# Mutating a minibinder against a putative Bacillaceae endonuclease

Target, a putative endonuclease from Bacillaceae (possibly one domain of it): MKDAKHYVYMLQCGDGTFYIGYTPDIERRLTMHEKGKGAKYTRGRGPFRLVYKKAFSTKKEAMQAEYMMKKMGRKEKKALVDGNI

Starting binder: MGNLSKKKAAELIELVSIASSQIIMAIKNDEAFESAKDDIKLTLLEIKDVIPGEKGFEKALKKIEKYASKMDDISKKELKKLAKELKKILNQ

Predicted structure:
Amino acid sequence: MKDAKHYVYMLQCGDGTFYIGYTPDIERRLTMHEKGKGAKYTRGRGPFRLVYKKAFSTKKEAMQAEYMMKKMGRKEKKALVDGNI
Amino acid sequence: MGNLSKKKAAELIELVSIASSQIIMAIKNDEAFESAKDDIKLTLLEIKDVIPGEKGFEKALKKIEKYASKMDDISKKELKKLAKELKKILNQ
């Protein structure tokens, strides 16, 4: 996966809730969340932990995965965190 | 895109494509609309960082800033307008 530039990621917020996003640059995106920039849902819910990351070779695959993960319930999201994904 | 480096031009093309796809997802999926707006806003800020305020991009930068600042309250109609503006950036 060295050439993959499309990441779907999940953050665990300070209140225990999960945020799922897509980015071509995981480090840049994490910095944005830590500084409270942009995301209404995560604003004020720090600190954040990156608890899941998966690389995809195409934007289409990554965005489809992001969409499916956003629809998951909390139990399914925890299973992703606890399992090897 | 003649006044951007090859690396920045490729990054700009990728980010604009990502934002456009995120807008389509937001318009088609009411249940994901608020989360998609957050994704779009973050991608717009990344586009802003790639475009260095060069001649020929100044108006595009101002429009990106405008849409990012209003994203929390943006309508689907306004998102469709944003998609059109993003495509204009690629035609510079």
């Amino acid at each position: 996966m060295k050439d993959a530039k499309h990441y779907v990621y999940m953050l665990q917020c300070g209140d225990g809730t999960f945020y799922i996003g897509y980015t071509p640059d995981i480090e840049r995106r994490l910095t944005m969340h830590e500084k409270g920039k942009g995301a209404k849902y995560t604003r004020g819910r720090g600190p954040f932990r990156l608890v899941y990351k998966k690389a995809f070779s195409t934007k289409k695959e990554a965005m489809q995965a992001e969409y499916m993960m956003k629809k998951m319930g909390r139990k399914e999201k925890k299973a992703l965190v606890d399992g090897n994904i | 895109m003649g006044n951007l480096s090859k690396k920045k031009a490729a990054e700009l093309i990728e980010l604009v494509s990502i934002a456009s796809s995120q807008i389509i997802m937001a318009i088609k999926n009411d249940e994901a609309f608020e989360s998609a707006k957050d994704d779009i806003k973050l991608t717009l800020l990344e586009i802003k960082d790639v475009i260095p305020g060069e001649k020929g991009f100044e108006k595009a930068l101002k429009k990106i800033e405008k849409y990012a600042s209003k994203m929390d309250d943006i309508s689907k109609k306004e998102l469709k307008k944003l998609a059109k503006e993003l495509k204009k950036i690629l035609n510079q």

All structures here are computed, and every effect on binding is inferred from those models rather than measured.

## Step 1: L42Q

What happens when L42, in the binder's second helix, becomes glutamine?

Result: L42Q is predicted to impair binding severely, so the starting design remains the incumbent, the best design so far. The leucine rests against target R29, M32 and A39, whereas the mutant cannot be placed reliably on the target. A polar amide probably makes a poor substitute for hydrocarbon in this patch.

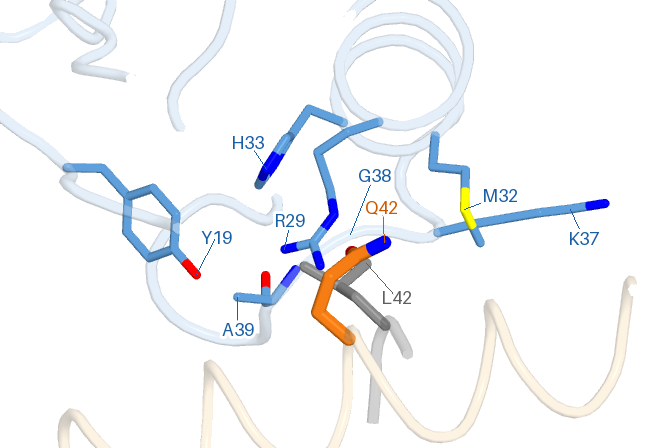
L42Q, with the old side chain in gray, the new one in orange and target residues, including R29, M32 and A39, in blue. These views use one predicted model apiece and draw its polar contacts as dashes; the text goes by what most predictions agree on, which may be fewer bonds.

## Step 2: E46Y

How does tyrosine fare in place of E46, one turn along the same helix?

Result: The mutation is predicted to destabilize the complex greatly and is dropped. The glutamate forms salt bridges with target R28 and R29 and lies against R28 and M32. Tyrosine gives no dependable binding geometry, plausibly because it removes the charge that complements the arginines.

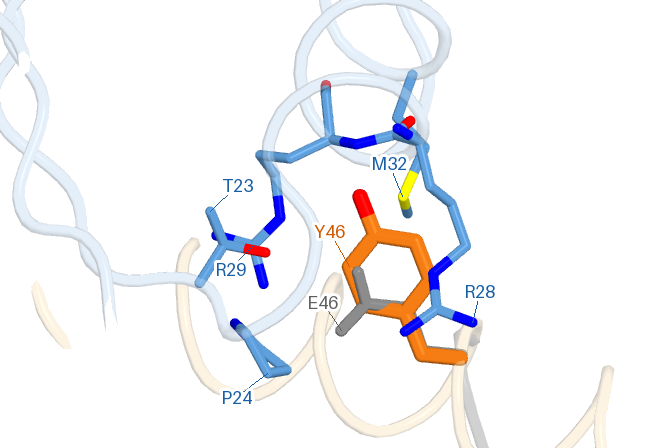
E46Y, overlaid on the earlier design's pose, beside target R28, R29 and M32.

## Step 3: E14D

What does shortening E14, in the binder's first helix, to aspartate do?

Result: Predicted binding is essentially unchanged, and the incumbent stays. The glutamate leans on target P24, while the shorter aspartate has no consistent partner. That particular contact seems dispensable.

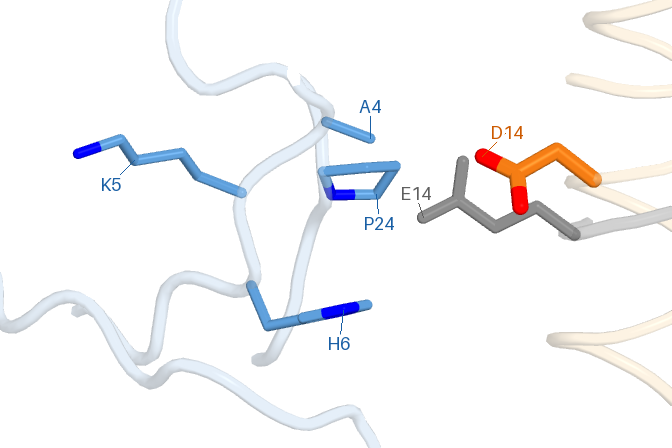
E14D near target K5, H6 and P24.

## Step 4: E46F

What if binder position 46 takes phenylalanine?

Result: E46F is predicted to impair binding drastically and is discarded. As with tyrosine, no reliable pose emerges. Both rings fare poorly, with or without a hydroxyl, which points to the lost salt bridges with target R28 and R29, the added bulk, or both.

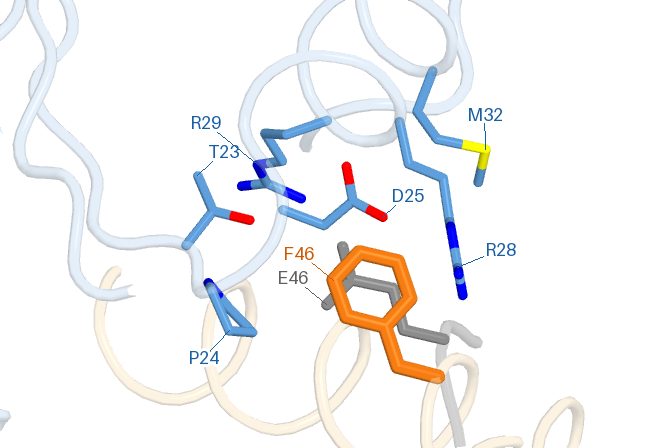
E46F beside target R28, R29 and M32.

## Step 5: K41A

How does the complex respond when K41, in the binder's second helix, is trimmed to alanine?

Result: K41A is predicted to improve binding, and this design becomes the incumbent. The lysine touches target G38 but brings its positive charge close to target R43. Alanine only grazes target A39, so relief of repulsion is a likely explanation. Nearby, binder S35 gains contact with target Y19 and Y41, and binder D38 hydrogen-bonds to the backbone of target A39.

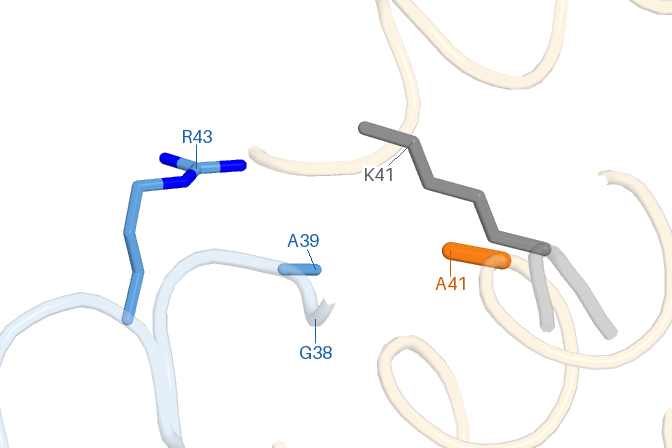
K41A with target G38, A39 and R43.

## Step 6: A32D

What comes of putting aspartate at A32, earlier in the binder's second helix?

Result: The predicted stability of the complex hardly moves, so A32 is retained. Both residues sit against target K70, and the new carboxylate forms no salt bridge with it. Elsewhere, binder E31 and D39 gain salt bridges to target K71 and R29, respectively, while binder S35 loses its hydrogen bond to K70. These shifts may offset each other.

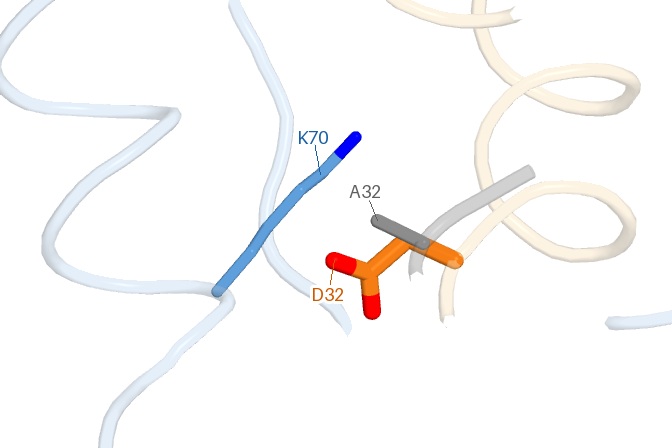
A32D next to target K70.

## Step 7: Q22F

What is the effect of replacing Q22, in the binder's first helix, with phenylalanine?

Result: This mutation is predicted to stabilize the complex and joins K41A in the incumbent. Glutamine only skims target Y22 and M63, whereas phenylalanine settles against both and reaches target E66. The ring probably covers an underused aromatic and methionine surface. The gain comes even though binder M25 loses contact with target Y67, and binder S35 with target Y19 and Y41.

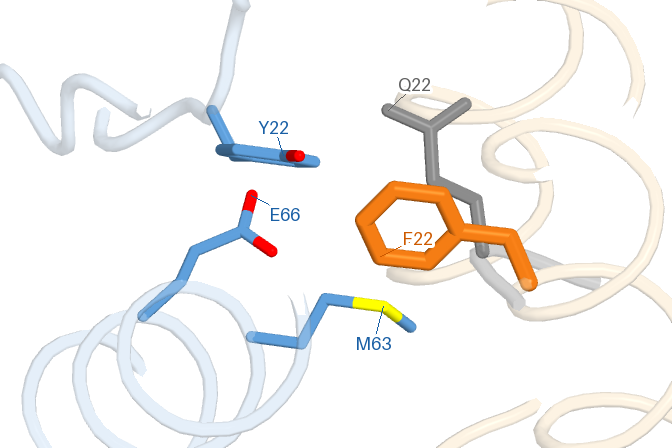
Q22F with target Y22, M63 and E66.

## Step 8: D38N

What follows when D38, in the binder's second helix, trades its carboxylate for an amide?

Result: D38N is predicted to destabilize the complex severely and is set aside. The aspartate lies against target A39 and accepts a hydrogen bond from the backbone of target K40. Asparagine has nearly the same shape, yet the model finds no convincing placement for the binder. This suggests that the loop favors a charged acceptor for its backbone NH groups.

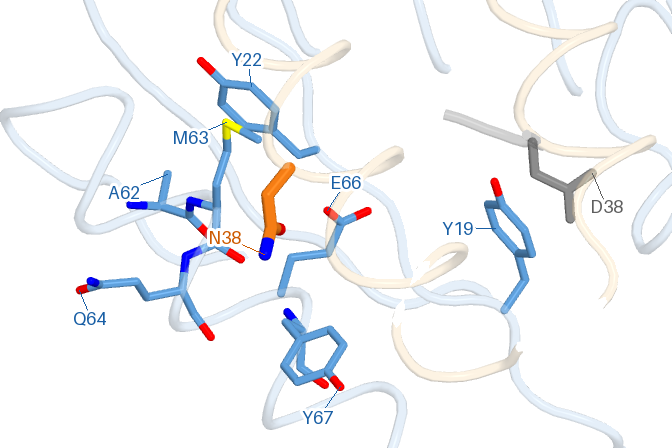
D38N, overlaid on the earlier design's pose, with target residues including Y19, Y22, M63 and E66.

## Step 9: E31S

What does serine do in place of E31, in the binder's second helix?

Result: Binding is predicted to stay about the same, and the incumbent is unchanged. The glutamate's salt bridge with target K71 disappears, and serine merely brushes target Y67. That ion pair apparently contributes little.

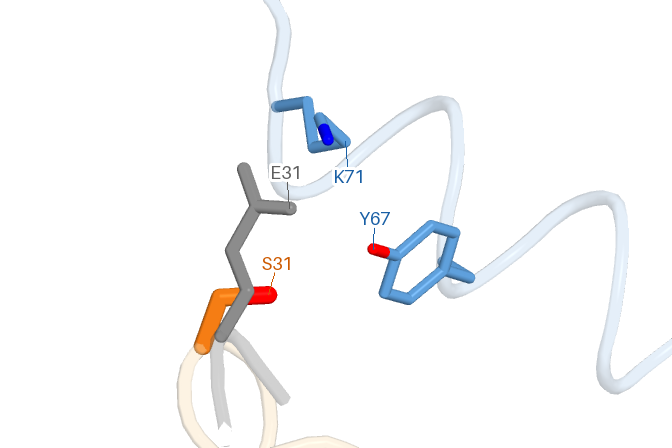
E31S near target Y67 and K71.

## Step 10: E14L

How does leucine fare at binder position 14?

Result: The mutation is predicted to impair binding sharply, so glutamate stays. No trustworthy pose is found for the mutant. Losing the contact with target P24 cannot by itself explain this, since aspartate loses it at no evident cost. The site may prefer a polar side chain.

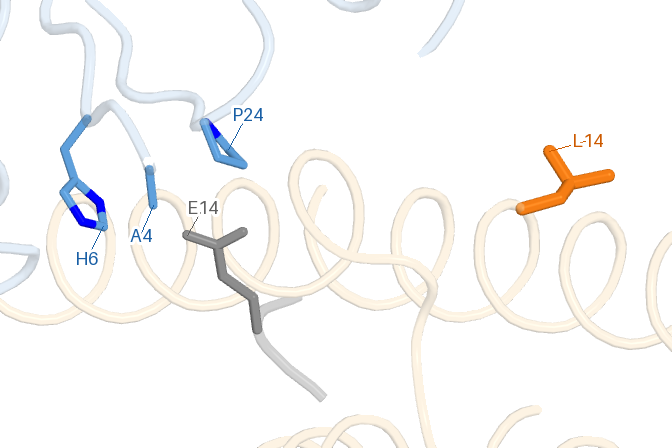
E14L, overlaid on the earlier design's pose, near target A4, H6 and P24.

## Step 11: L45M

What happens if L45, in the binder's second helix, becomes methionine?

Result: L45M leaves predicted binding much as it is and is not adopted. Leucine contacts target M32 and K37, while methionine keeps only M32. Either hydrophobic side chain seems able to cover the target's methionine.

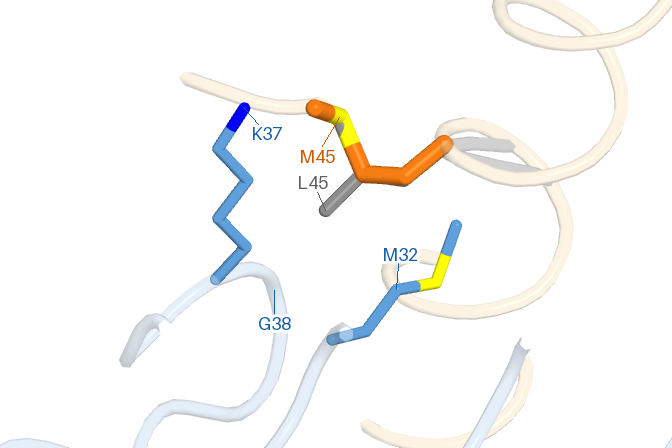
L45M with target M32, K37 and G38.

## Step 12: E31W

What does tryptophan bring to binder position 31?

Result: The complex is predicted to be about as stable as before, so E31 remains. Tryptophan exchanges the salt bridge with target K71 for packing against target Y67, K70 and K71. Meanwhile, binder L42 loses contact with target Y19 and A39, which may cancel any benefit. With glutamate, serine and tryptophan all comparable, this position looks permissive.

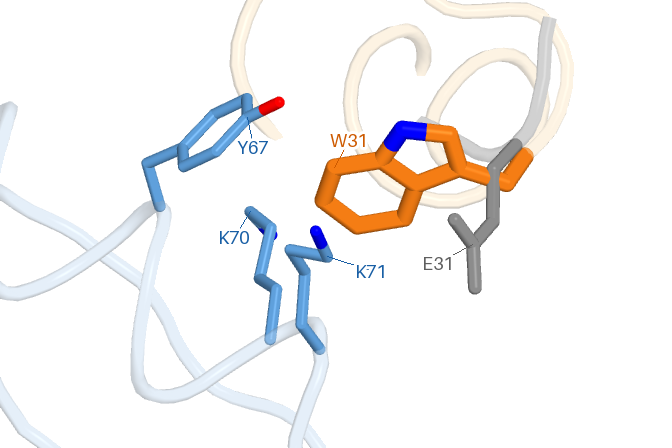
E31W with target Y67, K70 and K71, the old binder overlaid on the new pose.

## Step 13: E14Q, E46D and D49V

How do E14Q in the binder's first helix and E46D and D49V in its second act together?

Result: The combination is predicted to improve binding, and all three mutations enter the incumbent. Q14 keeps the contact with target P24. D46 gives up a hydrogen bond to target T23 but preserves the salt bridges with target R28 and R29 and the packing on R28 and M32. V49 rests against R28, which the old aspartate hardly reaches.

Binder D38 also gains a hydrogen bond to the backbone of target Y41. Closer packing around R28 with the charge pairing intact could explain the gain, but no single mutation can be credited.

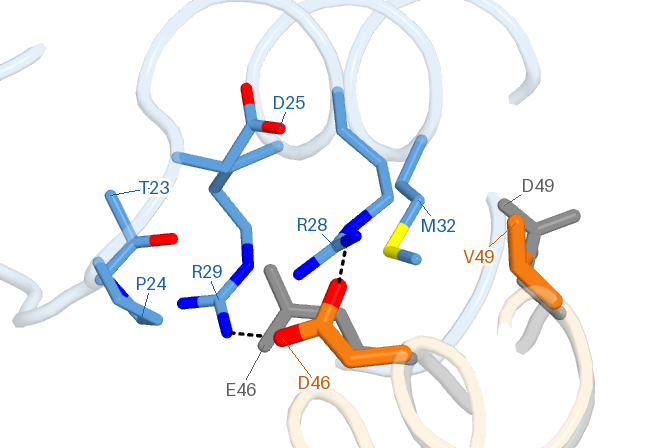
E46D and D49V with target T23, R28, R29 and M32.

## Step 14: D46S

What if the binder's new D46 becomes serine?

Result: D46S is predicted to destabilize the complex greatly and is rejected. Serine forms no salt bridges and makes only glancing contact with target R28, R29 and M32. Binder F22 also loses contact with target E66. Small and large neutral residues alike now fare poorly at position 46, so negative charge is probably what matters.

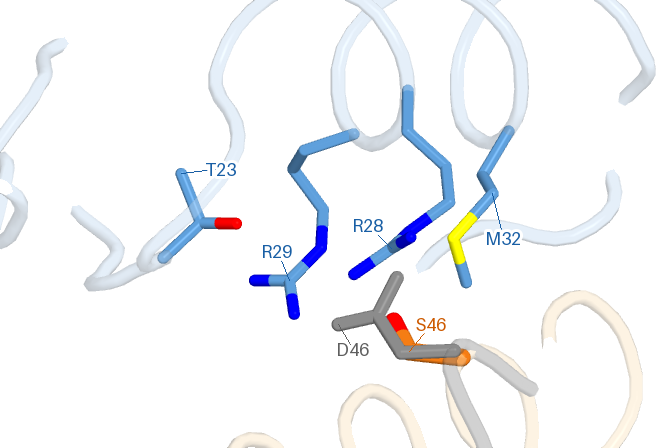
D46S with target T23, R28, R29 and M32.

## Step 15: I18M

How does methionine compare with I18 in the binder's first helix?

Result: I18M is predicted to stabilize the complex, giving a new incumbent. Both side chains contact target Y22, P24 and K59, so their partners alone do not explain the gain. Binder Q14, however, leaves P24 to lie against target H6, hydrogen-bonding to it and to the backbone of target K5. The flexible, unbranched methionine may allow this adjustment.

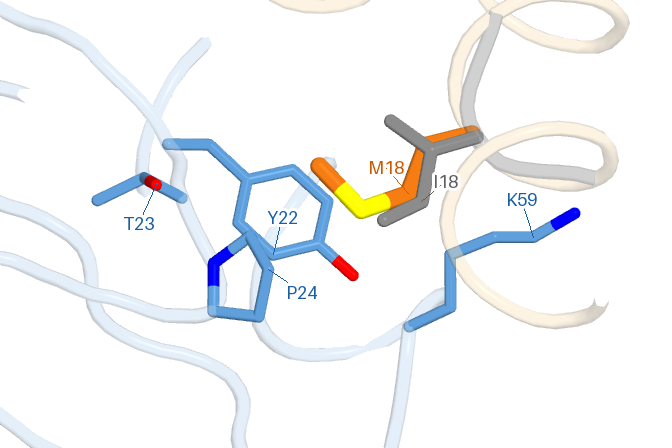
I18M with target Y22, P24 and K59.

## Step 16: K7L, E11D and D38S

What is the joint effect of K7L and E11D in the binder's first helix and D38S in its second?

Result: Together they are predicted to impair binding, and none is kept. Position 7 has no steady target partner before or after, and D11 retains the salt bridge with target R28. S38 hydrogen-bonds to target Y19 and touches target Y41, but lacks the aspartate's hydrogen bonds to the backbone of target K40 and Y41. Binder M18 also loses contact with target K59.

Given the outcome of D38N, the missing carboxylate is a reasonable suspect, though this step does not isolate it.

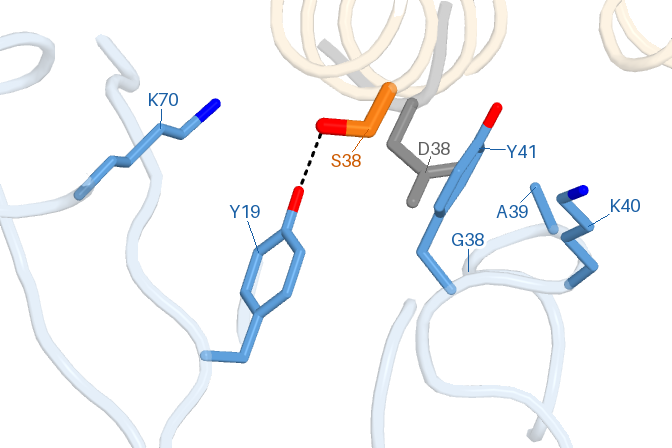
D38S with target Y19, A39, K40 and Y41.

## Step 17: L15A, N29H and D39E

What happens with L15A in the binder's first helix, N29H in the following loop and D39E in the second helix?

Result: This set is predicted to impair binding severely, and the incumbent stands. A15 loses the leucine's contact with target P24, and H29 loses the asparagine's faint contact with target Y67. E39 keeps the salt bridge with target K70 and stays near the like-charged target E66. It also reaches target G21 and hydrogen-bonds to target Y19 and the backbone of target Y22.

Elsewhere, binder E11 loses its salt bridge with target R28, and binder S17 its backbone hydrogen bond with target K59. The first helix may be seated less well, but the cause cannot be assigned to any one mutation.

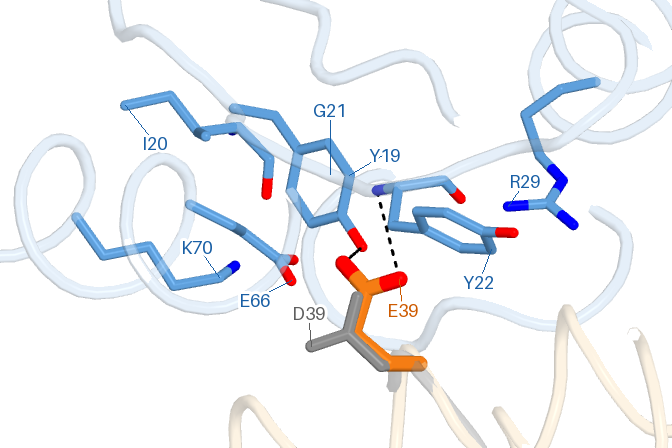
D39E with target Y19, G21, Y22, E66 and K70.

## The final design

The best design overall is the incumbent from step 15: MGNLSKKKAAELIQLVSMASSFIIMAIKNDEAFESAKDDIALTLLDIKVVIPGEKGFEKALKKIEKYASKMDDISKKELKKLAKELKKILNQ

It carries E14Q, I18M, Q22F, K41A, E46D and D49V. It is predicted to bind far better than the starting design, and its interface is modelled with confidence.

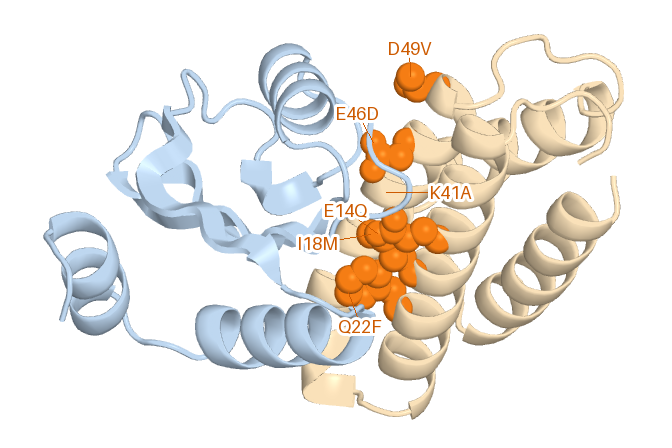
The final complex, with the target in pale blue, the binder in pale orange and side chains that differ from the start as orange spheres.

## What this target wants from a binder

On the binder's second helix, the predictions favor an acid at position 46 to pair with target R28 and R29, and aspartate at 38 to meet the backbone of target K40 and Y41. Between them, they favor hydrophobic side chains against target M32: leucine at 42, and leucine or methionine at 45. Alanine is preferred to lysine at 41, near target R43. Binder V49 lies against target R28 and binder D39 pairs with target K70, though neither position is tested alone.

On the first helix, the predictions favor methionine at 18 and phenylalanine at 22, covering the surface formed by target Y22, P24, K59 and M63. Position 14 appears to suit a polar residue, with glutamine reaching target K5 and H6.

The models argue against neutral residues at binder positions 38 and 46, glutamine at 42, leucine at 14 and positive charge beside target R43. The substitutions tried at binder positions 31 and 32 make little predicted difference, a reminder that gaining or losing a contact need not change how a design fares.